# Tuning a minibinder against a DUF5626 family protein

The binder covers a stretch of beta strands, rich in aromatic side chains, and the adjoining loops on a DUF5626 family protein from Collinsella aerofaciens. It is a 94-residue minibinder that meets this surface with two helices and a C-terminal tail.

Target sequence: MIWDSYYNNASGTWTIYYNSPFIYREFKIKIANSLITSAWGQNYTTIGCTVTNESFIWNSKQATYRLNYESMGMTSGIAVLQATMEGSTLHTYAN

Starting binder: SKKAARFQVKNFRITFDFLIKFKKKSKDKKMLKKLIKQAKKINKKVLGDFIDEFDEIADIILNTDDYKAFEKAFKKFEKKVLNLSKYLPQPHND

Structure prediction before any mutation:
């Protein structure tokens, strides 16, 4: 499932998180003057699956936390949690 | 929001159905306890300390085969999550 949210005039420290059935993930960003000035605290918790690759990449406009995973039944996938500044609006995305 | 709360109810139902299926198939109680602990960690992250009904469900799954009790306990859990709907699940300013 894809999830999008929008928060106008976002500033300060934000916890960005998303829970899908077996994969919880989060990270933190600090927003000042409509820009991401820092991003940290990325972490995940899974139920019955293994993360095979983890990446967290950010700049002043976007922070992206990406997990490649394999389930106990050998099903694999990619979980993305992303924060994007669109003007003064914080746009969050998760799948 | 109510949309977010309903989404989390669906997520936790899928999680609980998986745990029940795992219990029936594997009979590995040690691994079941581990999976329940992982699910509880997620529950705490998403719902905080407001949902004691998770522990009731987990106990039913771990220690019984009483699926009617599970359904009753899940209905209580669902009601509680929907009543917390304004806190679930959204980015928030710390």
């Amino acid at each position: 499932m894809i999830w999008d949210s929008y928060y106008n005039n976002a500033s300060g420290t934000w916890t960005i998180y998303y829970n899908s059935p077996f994969i919880y993930r989060e990270f933190k960003i600090k927003i000042a003057n409509s820009l991401i000035t820092s991003a940290w605290g990325q972490n995940y918790t899974t139920i019955g699956c293994t993360v095979t690759n983890e990446s967290f990449i950010w700049n002043s406009k976007q922070a992206t936390y990406r997990l490649n995973y394999e389930s106990m039944g050998m099903t694999s996938g990619i979980a993305v949690l992303q924060a994007t500044m669109e003007g003064s609006t914080l746009h969050t995305y998760a799948n | 929001s109510k949309k977010a709360a309903r989404f989390q109810v669906k997520n936790f139902r899928i999680t609980f159905d998986f745990l029940i299926k795992f219990k029936k198939k594997s009979k590995d109680k040690k691994m079941l306890k581990k999976l329940i602990k992982q699910a509880k960690k997620i529950n705490k992250k998403v719902l905080g300390d407001f949902i004691d009904e998770f522990d009731e469900i987990a106990d039913i799954i771990l220690n019984t085969d009483d699926y009617k009790a599970f359904e009753k306990a899940f209905k209580k859990f669902e009601k509680k999550v929907l009543n917390l709907s304004k806190y679930l699940p959204q980015p928030h300013n710390d």

Every structure and every change in binding described here is computed, not measured. Each mutant is built on the best design so far, called the reference, and compared with it. The starting binder is the first reference.

## 1. Binder positions 7 and 15

The first helix receives histidine in place of Phe7 and isoleucine in place of Thr15. Phe7 rests on target Met1, Trp3 and Tyr18, while Thr15 hydrogen-bonds to the backbone of target Pro21.

Carrying these mutations, the binder forms a stronger predicted interaction than the reference does, and it becomes the new reference. His7 keeps target Trp3 and Tyr18 and adds a hydrogen bond to the Asn19 backbone. Ile15 trades its predecessor's bond for nonpolar contact with target Pro21, Phe22 and Ile47. Both side chains appear to suit their surroundings, so either could explain the gain.

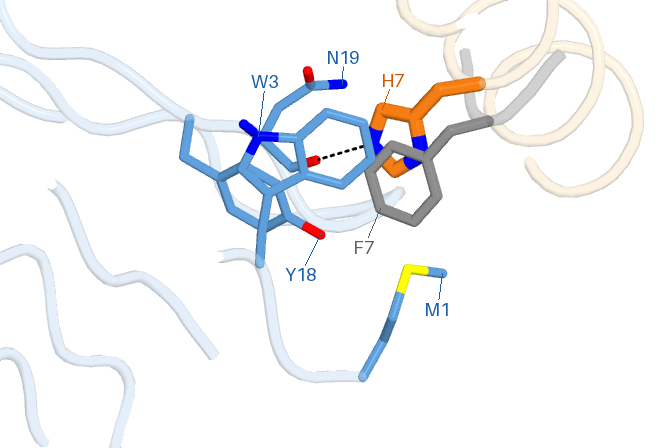
Histidine in place of Phe7 near target Met1, Trp3, Tyr18 and Asn19, with the old side chain gray, the new one orange and target residues blue. These views use one predicted model apiece and draw its polar contacts as dashes; some don't hold up in repeat predictions, and the text doesn't count them.

## 2. Binder positions 45 and 90

This mutant has tryptophan in place of Lys45, which lies against target Tyr24 from the second helix, and tyrosine in place of Gln90, whose backbone bonds to target Tyr17 from the tail.

Computationally, it binds unfavorably compared with the reference, which stays. Trp45 reaches target Tyr17 and Tyr24, and Tyr90 meets Trp3 and Tyr18. However, binder Ile15 loses target Phe22 and binder Val46 loses target Tyr24, suggesting that the added bulk disturbs existing packing.

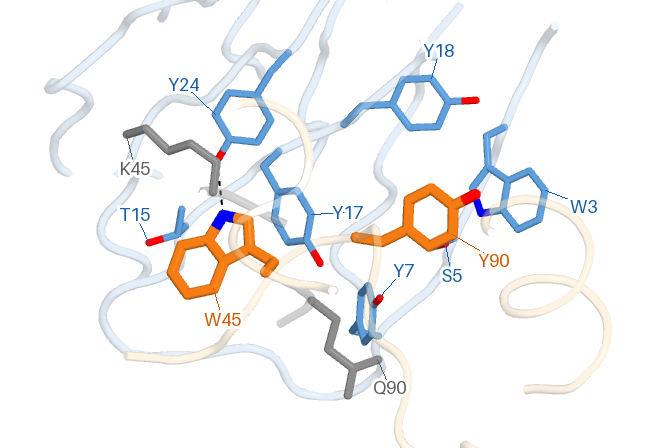
Tyrosine in place of Gln90 and tryptophan in place of Lys45, with target Trp3, Tyr17, Tyr18 and Tyr24.

## 3. Binder positions 41 and 93

Here glutamine is in place of Lys41, which touches target Thr45, and phenylalanine is in place of Asn93, which only grazes target Ser11 through Trp14.

Relative to the reference, this mutant is predicted to bind about the same, and it is not kept. Gln41 hardly reaches target Thr45, while Phe93 bonds backbone to backbone with target Thr15. That bond needs no particular side chain, so the ring seems to add little.

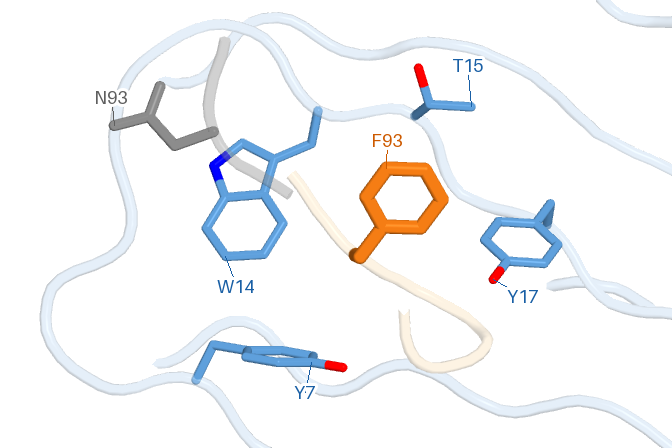
Phenylalanine in place of Asn93 near target Trp14, Thr15 and Tyr17, with the old binder laid onto the new pose.

## 4. Binder positions 8 and 18

The first helix takes aspartate in place of Gln8, a hydrogen-bond partner of target Asn19, and glutamine in place of Phe18, which sits against target Phe22.

Benchmarked against the reference, the mutant ranks far lower for predicted binding and is dropped. The shorter Asp8 no longer bonds to target Asn19. Gln18 still touches target Phe22, but a polar amide is probably a poor substitute for a ring on this greasy patch.

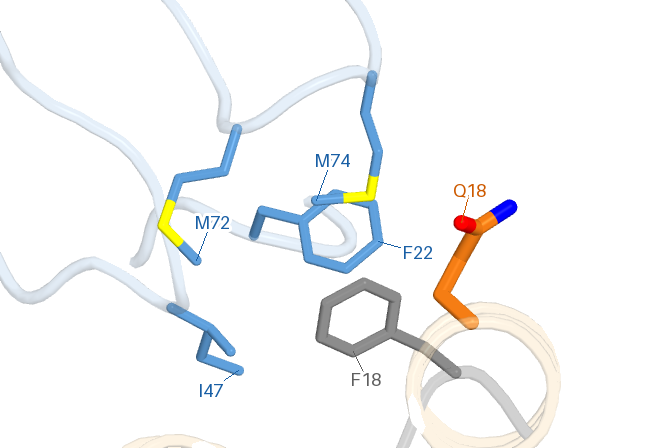
Glutamine in place of Phe18, with target Phe22, Ile47, Met72 and Met74.

## 5. Binder positions 46 and 93

This mutant puts isoleucine in place of Val46, which contacts target Tyr24, and lysine in place of the loosely engaged Asn93.

This form is predicted to grip the target just as tightly as the reference, which remains. Ile46 extends to target Tyr17 and Asn19, and Lys93 lies on Trp14 and bonds to the Ser11 backbone. Meanwhile, binder His7 exchanges its bond to target Asn19 for one to Tyr18. Gains and losses may simply cancel.

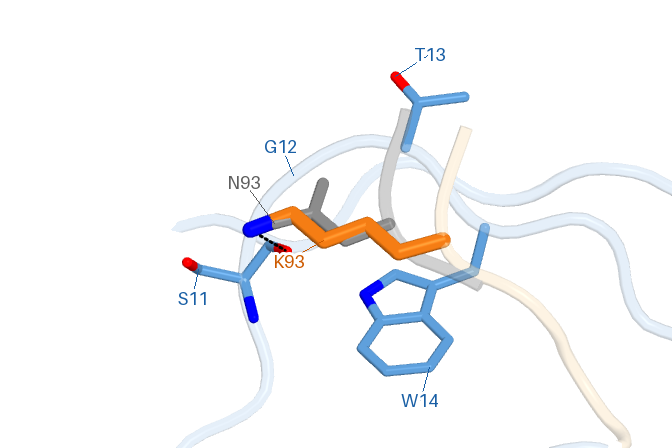
Lysine in place of Asn93, with target Ser11, Gly12, Thr13 and Trp14.

## 6. Binder positions 18 and 45

The mutations are tryptophan in place of Phe18, the neighbor of target Phe22, and valine in place of Lys45, the neighbor of target Tyr24.

With them, the modelled interaction is weaker than that of the reference, and both are discarded. Each new residue keeps the old partner, so the contacts do not explain the decline. One possibility is that valine, which favors helices less than lysine does, unsettles the second helix.

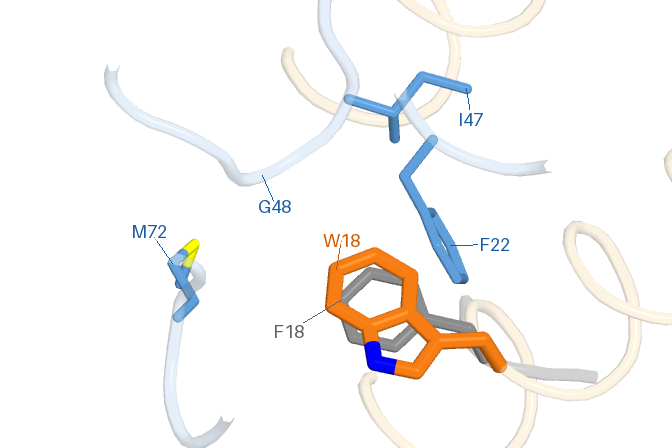
Tryptophan in place of Phe18, with target Phe22, Ile47, Gly48 and Met72.

## 7. Binder positions 35 and 38

The second helix gets isoleucine in place of Leu35 and leucine in place of Gln38. Leu35 touches target Met72, while Gln38 rests on target Thr46 and Ile47 and hydrogen-bonds to the Gly48 backbone.

In the computation, this binder compares very unfavorably with the reference and is set aside. Ile35 loses target Met72 and only brushes Ile47. Leu38 keeps Ile47, but its side chain cannot hydrogen-bond. Binder His7 and Asn11 also lose their bonds to the target Asn19 backbone, so the disturbance seems to spread across both helices.

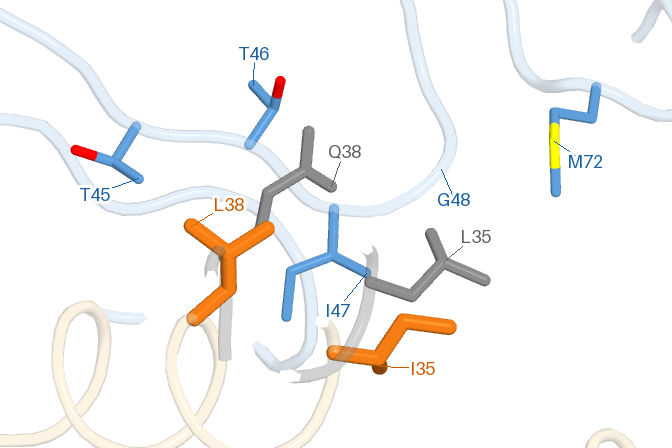
Leucine in place of Gln38 and isoleucine in place of Leu35, with target Thr46, Ile47, Gly48 and Met72.

## 8. Binder positions 35 and 39

Now glutamate is in place of Leu35, beside target Met72, and isoleucine is in place of Ala39, which lightly touches target Ile47.

Relative to the reference, this mutant is expected to bind far worse, and it is not retained. No reliable bound arrangement emerges, so its contacts cannot be read. A charge beside a nonpolar patch, or crowding where alanine fitted, could be responsible.

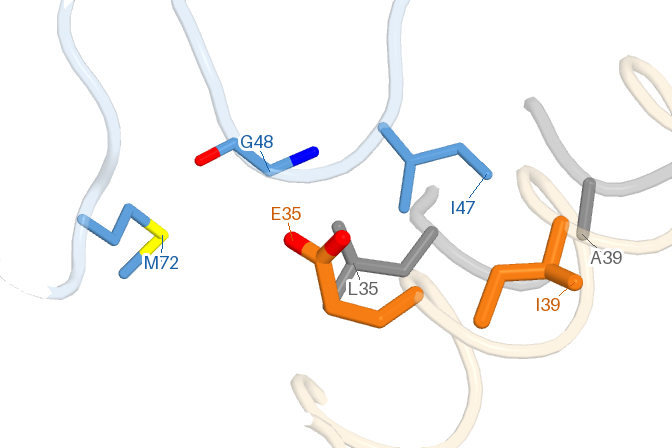
Glutamate in place of Leu35 and isoleucine in place of Ala39, with target Ile47, Gly48 and Met72.

## 9. Binder positions 48 and 89

Two binder loop positions change, with proline in place of Gly48 and glycine in place of Pro89. Binder Gly48 has no lasting contact with the target, and the Pro89 backbone bonds to target Tyr17.

Set against the reference, this mutant ranks higher for predicted binding and takes over as the reference. Pro48 likewise has no stable partner and Gly89 keeps the backbone bond, so the contacts offer no explanation. Proline may stiffen the loop after the second helix, or glycine may let the tail settle more comfortably.

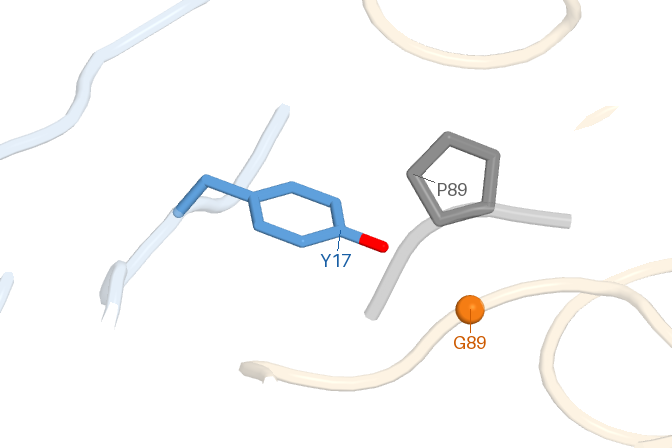
Glycine in place of Pro89, with target Tyr17.

## 10. Binder positions 41 and 94

This mutant has asparagine in place of Lys41, beside target Thr45, and tyrosine in place of Asp94. That terminal aspartate hydrogen-bonds to target Thr13 and Thr15 and forms a salt bridge with Lys28.

The new form is expected to hold the target as tightly as the reference, which is unchanged. Asn41 only skims target Thr45, and Tyr94 gives up the aspartate's polar links. These may be worth little at an exposed chain end, where water competes for them.

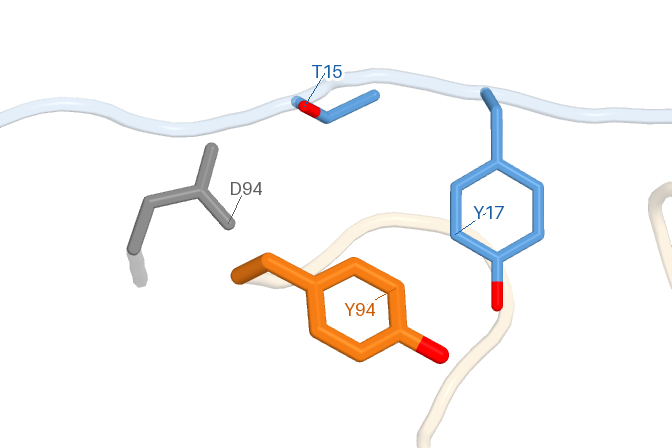
Tyrosine in place of Asp94 near target Thr15 and Tyr17, with the old binder laid onto the new pose.

## 11. Binder positions 14 and 46

The helices receive methionine in place of Ile14, which lies on target Pro21 and Phe22, and isoleucine in place of Val46, which now touches target Tyr17 and Tyr24.

Carrying both, the binder forms a weaker predicted interaction than the reference, so neither is kept. Met14 loses target Phe22, Ile46 shifts from Tyr17 to Asn19, and binder His7 and Gln8 lose their bonds to target Asn19. Ile46 was tolerated in mutant 5, which points tentatively to methionine, although the background differs.

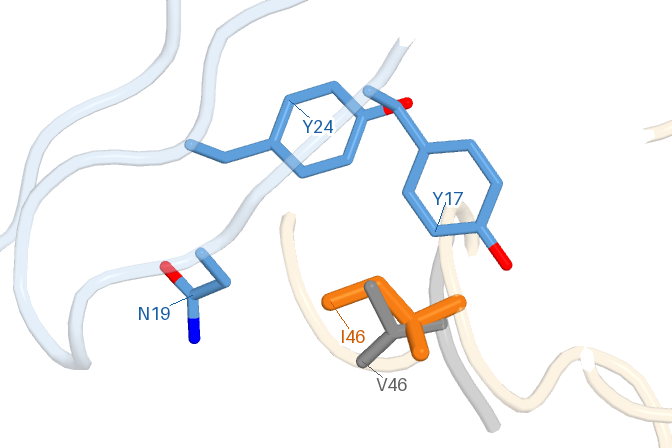
Isoleucine in place of Val46, with target Tyr17, Asn19 and Tyr24.

## 12. Binder positions 90 and 91

The tail takes phenylalanine in place of Gln90 and valine in place of Pro91. In the present reference, Gln90 hydrogen-bonds to target Ser5, Tyr7 and Tyr17, while Pro91 rests on target Ile16 and Thr92.

Computationally, the mutant binds comparably to the reference and does not replace it. Phe90 keeps a backbone bond to target Tyr17 and nestles against Trp3 and Tyr18, while Val91 meets Tyr7 and Trp14. Nonpolar packing appears to compensate for the lost interactions.

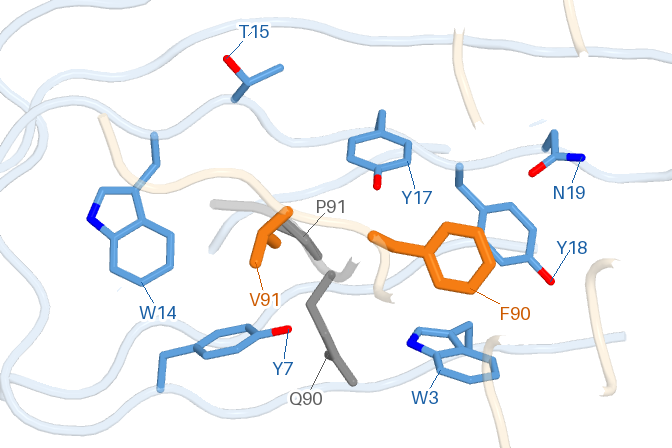
Phenylalanine in place of Gln90 and valine in place of Pro91, with target Trp3, Tyr7, Trp14, Tyr17 and Tyr18.

## 13. Binder positions 8 and 14

Here leucine is in place of Gln8, which bonds to target Asn19, and threonine is in place of Ile14, which covers target Pro21 and Phe22.

Relative to the reference, this combination is predicted to bind worse, and it is left behind. Leu8 finds no consistent partner. Thr14 keeps the old neighbors but offers them less nonpolar surface. Either the missing bond or the thinner packing could account for the loss.

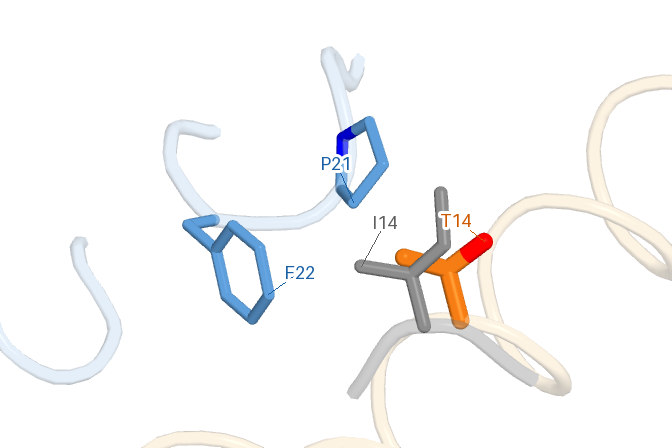
Threonine in place of Ile14, with target Pro21 and Phe22.

## 14. Binder positions 7 and 42

This mutant carries tryptophan in place of His7, which engages target Trp3, Tyr18 and Asn19, and leucine in place of Ile42, which sits among target Asn19, Tyr24, Thr45 and Ile47.

Benchmarked against the reference, it ranks lower for predicted binding and is not adopted. Trp7 preserves the histidine's contacts and adds target Met1. Leu42 loses target Thr45, while binder Gln38 and Ala39 slip off target Thr46 and Ile47, respectively. The second helix may therefore sit less snugly.

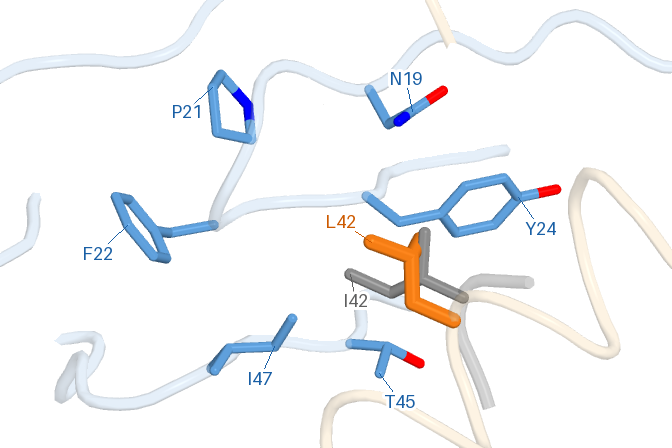
Leucine in place of Ile42, with target Asn19, Tyr24, Thr45 and Ile47.

## 15. Binder positions 29 and 88

The mutations are glutamate in place of Lys29 in the second helix and aspartate in place of Leu88 in the tail. Neither original residue contacts the target consistently.

This form is modelled to grip just as tightly as the reference, which stands. Glu29 remains unengaged and Asp88 merely brushes target Tyr17, so both charges probably lie too far out to matter.

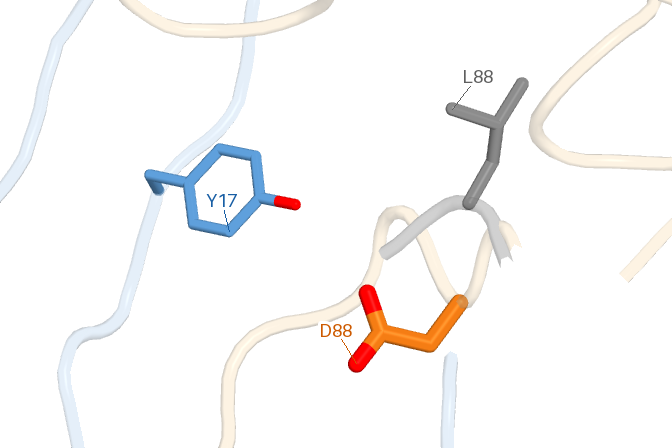
Aspartate in place of Leu88, with target Tyr17.

## 16. Binder positions 7 and 45

This mutant has leucine in place of His7, the partner of target Trp3, Tyr18 and Asn19, and valine in place of Lys45. In this reference, Lys45 both touches target Tyr24 and forms a salt bridge with Glu26.

Carrying the pair, the binder forms a weaker computed interaction than the reference, which is retained. Both new side chains keep the aromatic neighbors, but the hydrogen bond to target Asn19 and the salt bridge disappear. Packing alone seems insufficient at one or both positions.

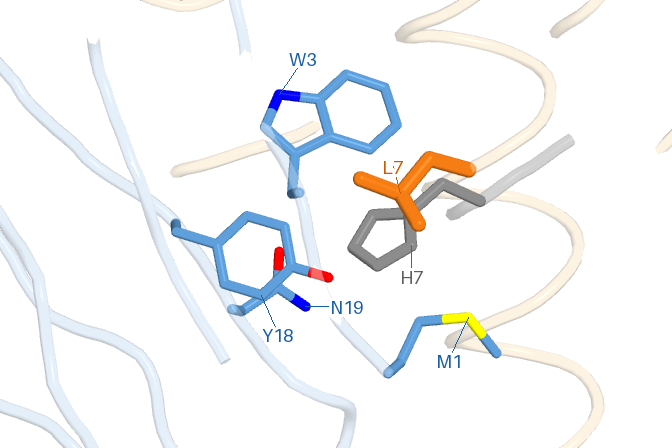
Leucine in place of His7, with target Met1, Trp3, Tyr18 and Asn19.

## The resulting binder

The best design is mutant 9, which carries His7, Ile15, Pro48 and Gly89. It is predicted to bind far better than the starting binder, and its interface is modelled with confidence.

Final binder: SKKAARHQVKNFRIIFDFLIKFKKKSKDKKMLKKLIKQAKKINKKVLPDFIDEFDEIADIILNTDDYKAFEKAFKKFEKKVLNLSKYLGQPHND

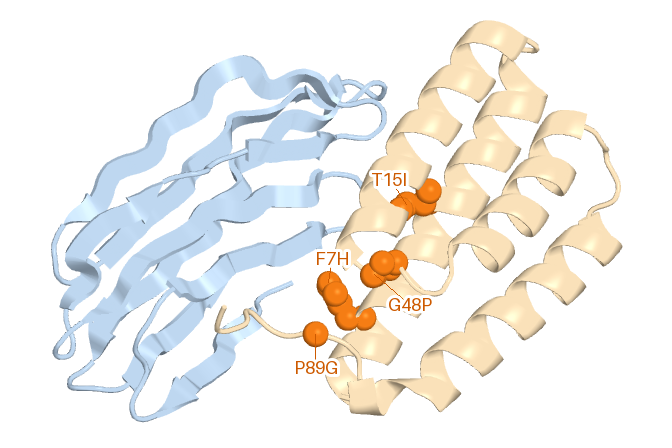
The whole final complex, with the target pale blue, the binder pale orange and side chains that differ from the start shown as orange spheres.

## What this target wants

Because mutations came in pairs, preferences at single positions are inferences. The predictions favor nonpolar cover for target Pro21, Phe22 and Ile47, supplied by binder Ile14, Ile15 and Phe18. Around target Asn19 they favor hydrogen-bonding side chains, namely binder His7, Gln8 and Asn11, with the histidine ring also lying on target Trp3 and Tyr18.

In the binder's second helix, the favored set is Leu35, a polar Gln38 for the target Gly48 backbone, a small Ala39, a branched Ile42 and a long, charged Lys45 near target Tyr24 and Glu26. Proline at binder position 48 and glycine at 89 are favored together. The tail attaches largely through its backbone along target Thr13 to Tyr17, and its side chains tolerate considerable change, as does binder position 41.

The predictions argue against stripping hydrogen-bonding groups from around target Asn19, placing polar residues on the Phe22 patch, and reshaping the helix face at binder positions 35, 38 and 39. Added bulk and extra contacts do not by themselves improve predicted binding.